User: The target is a MobB domain-containing protein from Paenibacillus, named for molybdopterin-guanine dinucleotide biosynthesis protein B. Where does this 64-residue minibinder sit on it?

Target: MNKPVVCQIVGYKNSGKTALVCALIPFLQQEGKRVAVIKHDGHDYDMDHPGTDTWKHRQAGAMAVAITSAARTSVIEERGSSLQELIAGFSGYDYVLVEGFKQEAYPKIVLIRRQEDLELLQQTRNIAAIAAWGQMIPKAGAAAPQQRSRIFEINDIAGMANFLYNHRSNFQNFNI

Starting binder: DLVIIYMTDKRIFRFIINPGKITKEVIEEAKKDIKELYEKYPDDKDMKKFYEFVMKFLDALEKE

Predicted complex (target, then binder):
């Protein structure tokens, strides 16, 4: 069973994260490919500091299942999970797009819309590519010389989808 | 299939669309279904956030 291509989409508020994720879906779904999207409400890493394995052994809530129709299924689980654990459940999928999780080290596309977004290029790990709004492209190139050949204009959706496909091995080999 | 996952520290919400082809009709049906789900749990703050995320996502897909 092939591992999915896992790619984070990271950026500050209003940088275009959800729009990019949505625009990628039709391109990635071509040829019957299966795509999952994960979003997390941000949380300070240190608030889970106790190292008490709370996130490993949580049994606090009850699972609830809501089925809305024959063609659609909703599932609610009353437990926390790590991104790694959740991704491990998608072994049958071709792509997993993860909106956010800035502190995680999966390969990511970093969105740059305005000057203050440039700091993300120094604050995040494993930057596979940059999606920049037109006027920010030269500045993103100057701020991240190692990724200069991997800067896409934000509307170049086909280019980013082709990049994920052509370099898919770089997005598939993570500890699960 | 298209799977939309929204997670918090305490909960995981999944909305699974079968079939995976995204047509205007599929989007409209998905909007109806997530609204009906949300209305069953009107006082659930996380369900409200999940509903808002799914609706924003579906609105964005509709414009593609």
């Amino acid at each position: 069973m092939n591992k999915p291509v896992v790619c984070q989409i990271v950026g500050y508020k209003n940088s275009g994260k959800t729009a990019l994720v949505c625009a990628l879906i039709p391109f990635l779904q071509q040829e019957g490919k299966r795509v999952a999207v994960i979003k997390h409400d941000g949380h300070d890493y240190d608030m889970d500091h106790p190292g008490t394995d709370t996130w490993k052994h949580r049994q606090a809530g009850a699972m609830a299942v809501a089925i809305t129709s024959a063609a659609r299924t909703s599932v609610i689980e009353e437990r926390g999970s790590s991104l790694q654990e959740l991704i491990a459940g998608f072994s049958g999928y071709d792509y997993v797009l993860v909106e956010g999780f800035k502190q995680e080290a999966y390969p990511k596309i970093v969105l740059i819309r305005r000057q203050e977004d440039l700091e993300l290029l120094q604050q995040t790990r494993n930057i596979a590519a940059i999606a920049a709004w037109g006027q920010m492209i030269p500045k993103a190139g100057a701020a991240a010389p190692q990724q200069r050949s991997r800067i896409f204009e934000i509307n170049d959706i086909a280019g980013m989808a082709n990049f994920l496909y052509n370099h898919r091995s770089n997005f598939q080999n993570f500890n699960i | 299939d298209l799977v939309i996952i929204y997670m918090t520290d305490k909960r995981i919400f999944r909305f699974i669309i079968n079939p995976g082809k995204i047509t205007k009709e599929v989007i409209e049906e998905a909007k109806k279904d997530i609204k009906e789900l949300y209305e069953k749990y009107p006082d659930d703050k996380d369900m409200k956030k999940f509903y808002e995320f799914v609706m924003k996502f579906l609105d964005a897909l509709e414009k593609e």

Advisor: Its two strands pair with target strands around V35–D41 and T73–E77, while its second helix lies against the target helix bearing C22 and I25. All structures and binding changes here are computational predictions, not laboratory measurements. Each step is compared with the baseline, the best design so far.

User: What does the binder substitution L2→W do?

Advisor: It ranks about the same, so leucine stays. On the first strand, tryptophan keeps the contact with target I25 and reaches Q29, but binder V3 loses its backbone hydrogen bond to target V35, possibly offsetting the gain.

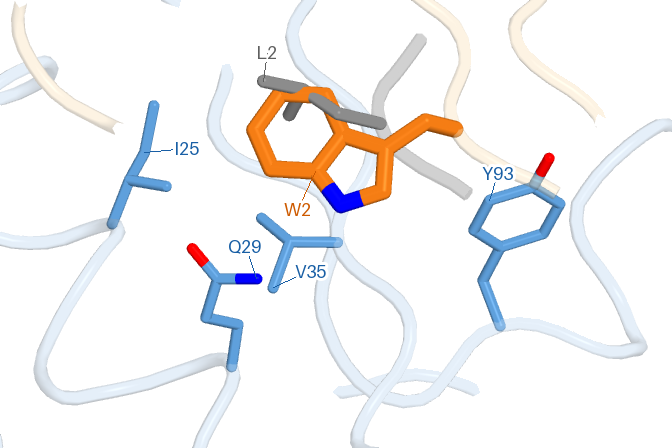
L2→W beside target I25, Q29, V35 and Y93, with the old side chain gray, the new one orange and target residues blue. In every panel, a dashed line is a polar contact in that particular model; a bond that most other predictions lack is treated as absent in the text.

User: And D9→T/K56→S?

Advisor: Predicted affinity decreases, and both are dropped. Binder D9, in a loop, grazes target H40 and G80, while K56, on the second helix, rests against target T18. The variant cannot be placed reliably, and neither substitution can be singled out.

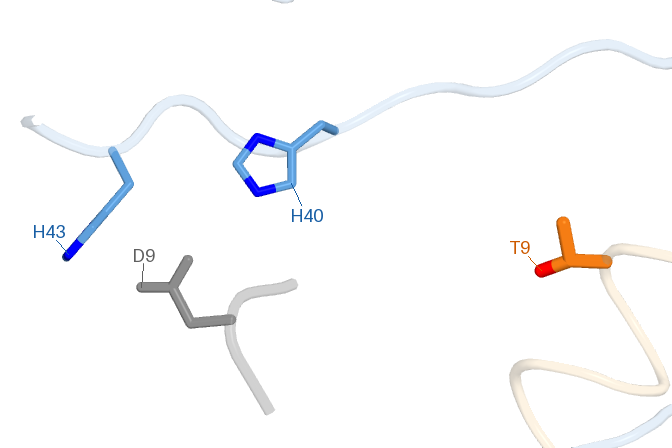
D9→T overlaid on the earlier pose, near target H40 and H43.

User: What about G20→P?

Advisor: This ranks better and becomes the baseline. Neither residue touches the target consistently from this loop. Proline restricts the backbone and may steady the binder's fold; elsewhere, binder D1 gains a hydrogen bond to target Q29, and binder F57 reaches target V21.

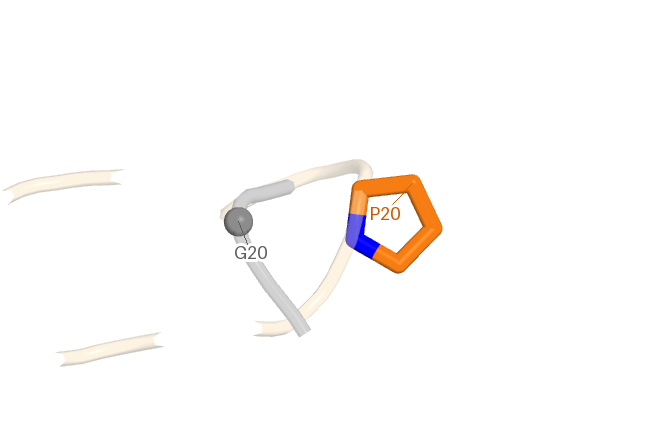
G20→P, with the old binder overlaid on the new pose and no target residue close enough to draw.

User: How does D1→E fare?

Advisor: Predicted affinity is essentially unchanged, so aspartate remains. Either acid at the binder's tip forms a salt bridge with target R34 and a backbone bond with V35, which may explain the tie.

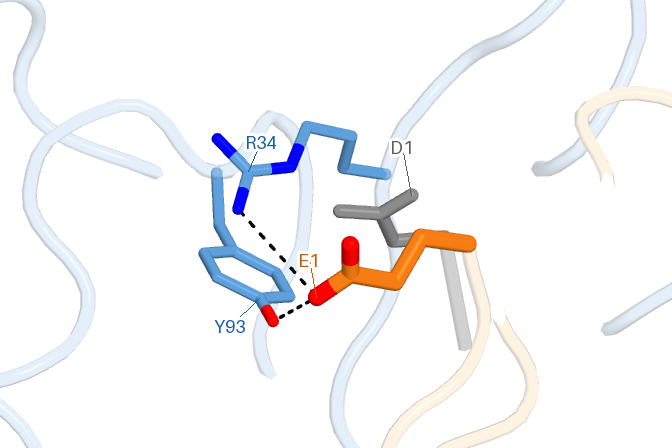
D1→E with target R34 and Y93.

User: What happens with R14→L?

Advisor: The design ranks worse, and arginine is kept. On the second strand, it lies against target V75 and forms a salt bridge with E77, though close to the like-charged R79. Leucine cannot make that bridge, but its variant's placement is too uncertain to confirm the cause.

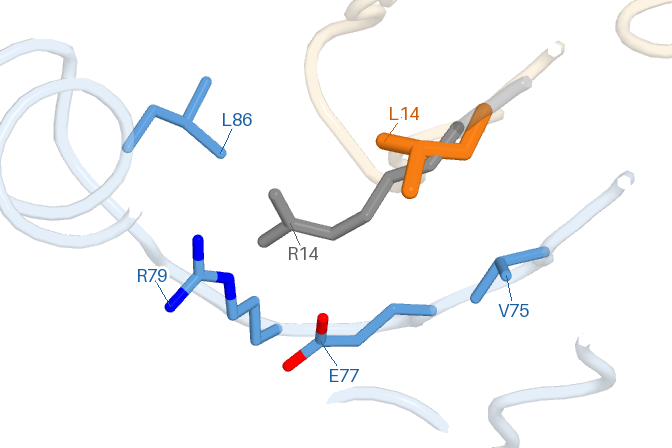
R14→L among target V75, E77, R79 and L86.

User: And T8→F/F57→L together?

Advisor: Predicted affinity decreases sharply, so neither carries forward. Binder T8, on the first strand, skims target H40 and D41, while F57, on the second helix, nestles against target V21, C22, I25 and V37. No dependable pose emerges, and this step cannot separate the two effects.

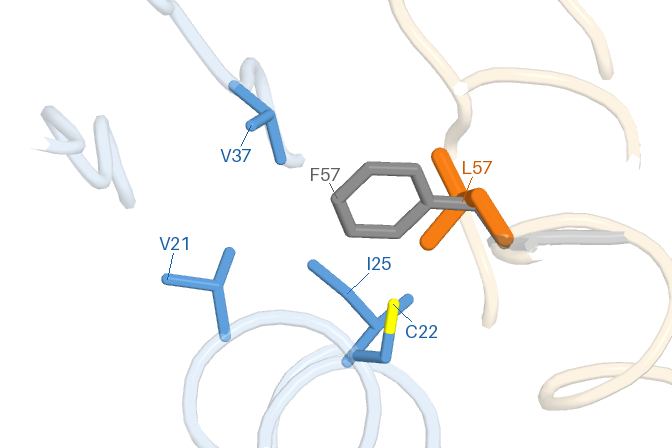
F57→L overlaid on the earlier pose, with target V21, C22, I25 and V37.

User: What does F13→W give?

Advisor: A worse ranking, leaving the baseline as it is. This second-strand phenylalanine sits against target I76. The larger indole may not fit there, though the variant has no trustworthy pose to show it.

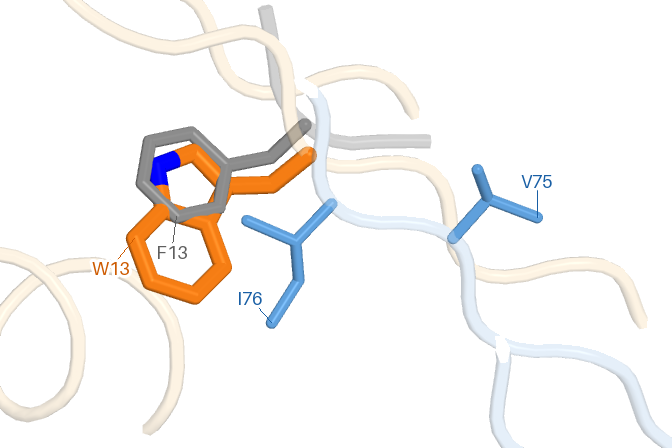
F13→W beside target V75 and I76.

User: How about V26→Q/K56→L?

Advisor: The pair ranks worse and is set aside. Binder V26, on the first helix, only brushes target R72, as K56 does target T18 and C22. Such faint contacts do not explain the decrease, and the variant's position is uncertain.

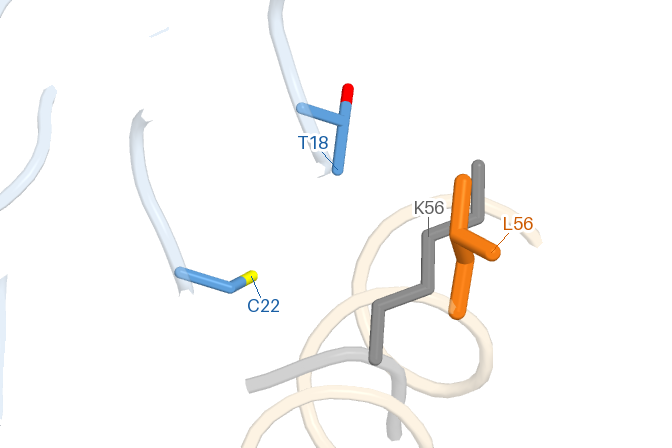
K56→L near target T18 and C22.

User: And I16→T/K56→A?

Advisor: Predicted affinity increases, and both join the baseline. Threonine keeps the second strand's backbone bond to target T73 but loses isoleucine's packing there; alanine, like lysine, hardly reaches target T18 and C22. Binder R14 also loses its salt bridge to target E77, so that bridge appears dispensable. The contacts do not account for the gain, and neither substitution can take sole credit.

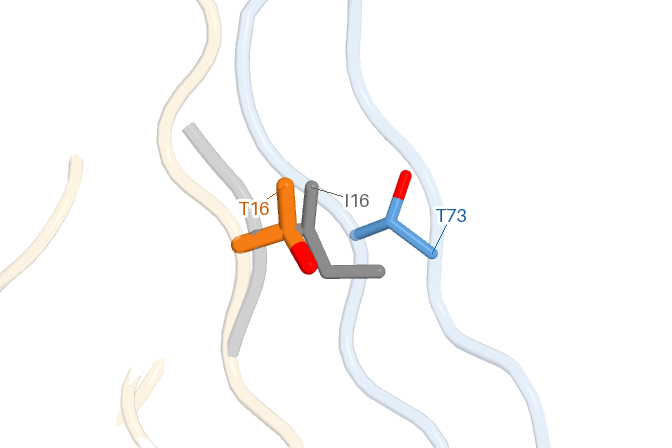
I16→T next to target T73.

User: What comes of I12→F?

Advisor: It ranks worse, so isoleucine stays. Phenylalanine extends the packing from target R79 to E78 and L86, but its backbone bond shifts from target E77 to E78. The ring may be distorting the second strand's pairing.

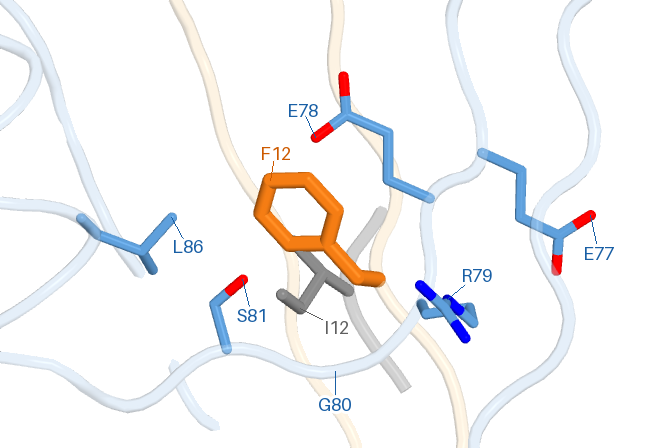
I12→F with target E77–S81 and L86.

User: What about V3→T?

Advisor: Predicted affinity increases, making this the baseline. Threonine preserves valine's backbone bonds to target V35 and V37 and its packing against A36, F90 and Y93. It adds a hydrogen bond to target Y93, the likely benefit of a hydroxyl on a side chain of nearly the same shape.

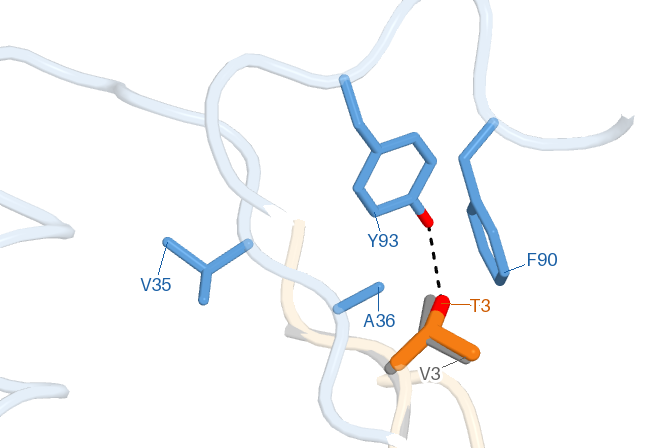
V3→T among target V35, A36, F90 and Y93.

User: How does E64→N compare?

Advisor: The ranking hardly moves, and glutamate remains. Both residues rest on target P26 from the binder's tail, suggesting that charge matters little here.

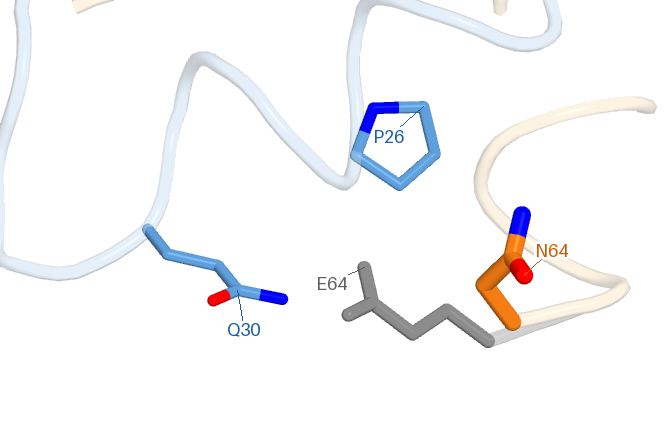
E64→N near target P26 and Q30.

User: And D44→T in the binder?

Advisor: It ranks far worse and is discarded. This loop aspartate lies against target H57, whereas threonine makes no lasting contact. Aspartate might also support the turn into the second helix, but that is an inference.

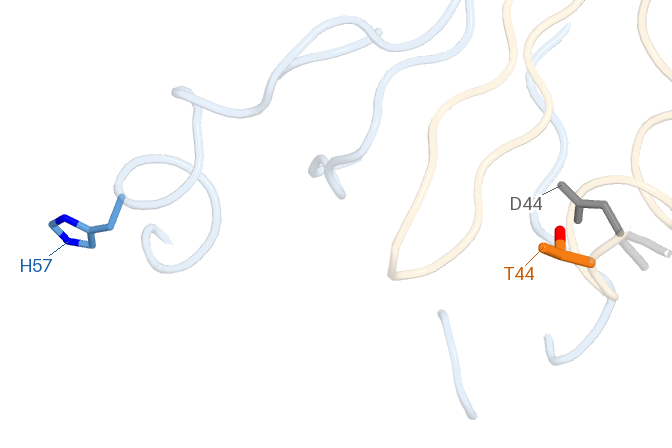
Binder D44→T beside target H57.

User: What does T8→Y do?

Advisor: Predicted affinity decreases steeply, so threonine is retained. Where threonine only skims the surface, tyrosine presses against target D41 and H43. Meanwhile, binder K49 loses its salt bridge to target D41, and binder D9 and R11 lose hydrogen bonds to target H40 and R79. A bulky ring may disturb this polar network, which would also fit the earlier pair containing T8→F.

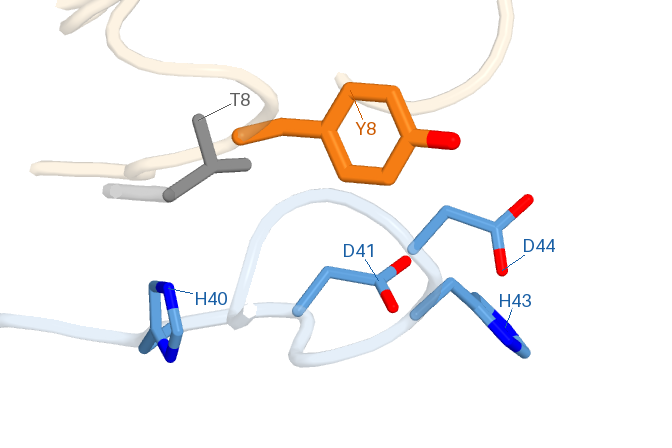
T8→Y with target H40, D41, H43 and D44.

User: How about F53→S?

Advisor: That ranks far worse, and phenylalanine stays. From the second helix, its ring covers target T18, V37 and K39, while serine scarcely reaches K39. The small polar side chain probably leaves a gap in the packing.

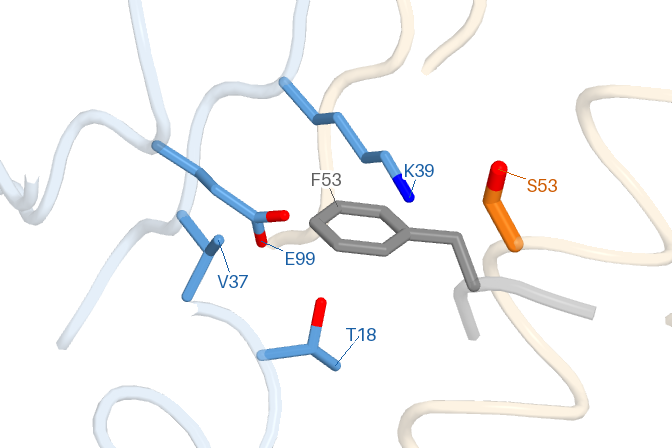
F53→S near target T18, V37, K39 and E99.

User: And F57→I?

Advisor: Predicted affinity increases greatly, and isoleucine enters the baseline. It keeps contact with target I25 and V37 while giving up V21 and C22. Elsewhere, binder I5 gains packing with target L86, and binder M47 with target I76. The smaller branched side chain may let the binder settle more comfortably. Leucine appears here only alongside T8→F, so its own effect is unknown.

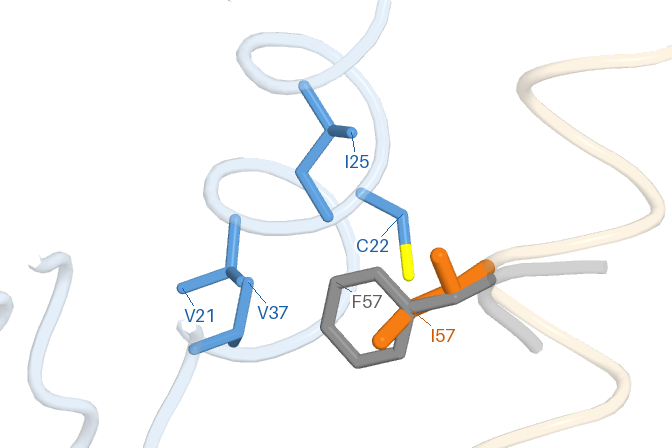
F57→I among target V21, C22, I25 and V37.

User: Which design ranks best overall?

Advisor: The one carrying V3→T/I16→T/G20→P/K56→A/F57→I. It ranks far better than the start, and its interface is predicted with confidence.

Final binder: DLTIIYMTDKRIFRFTINPPKITKEVIEEAKKDIKELYEKYPDDKDMKKFYEFVMAILDALEKE

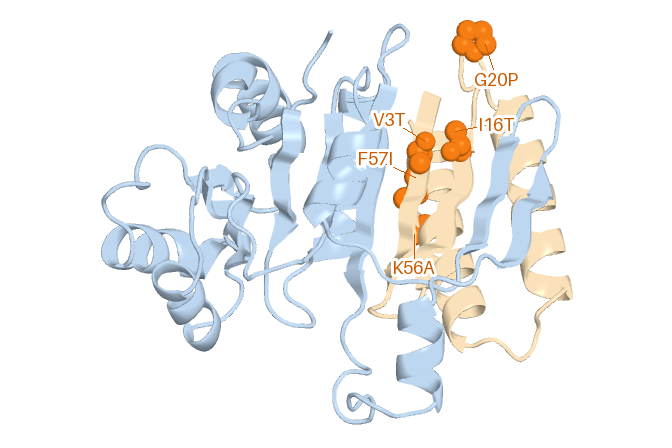
The final complex, with the target pale blue, the binder pale orange and side chains that differ from the start as orange spheres.

User: What does this target want from a binder?

Advisor: The predictions favor backbone pairing along both target strands, through binder positions 1, 3, 5 and 7 and positions 12, 14 and 16. Threonine suits position 3, where it hydrogen bonds to target Y93. Hydrophobic I5 and M7 pack around target L86, while isoleucine at 12 and phenylalanine at 13 are preferred to larger replacements.

On the binder's second helix, they favor an aromatic ring at 53 and a compact isoleucine at 57, both against target V37. Salt bridges link binder D1, R11 and K49 to target R34, E78 and D41 respectively, and binder E29 and D33 to target R72. Proline is favored at binder position 20, and T16 with A56 as a pair.

The predictions argue against a bulky ring at binder position 8, serine at 53, leucine in place of R14 and threonine in place of D44. Extra bulk that touches more of this target does not by itself raise predicted affinity.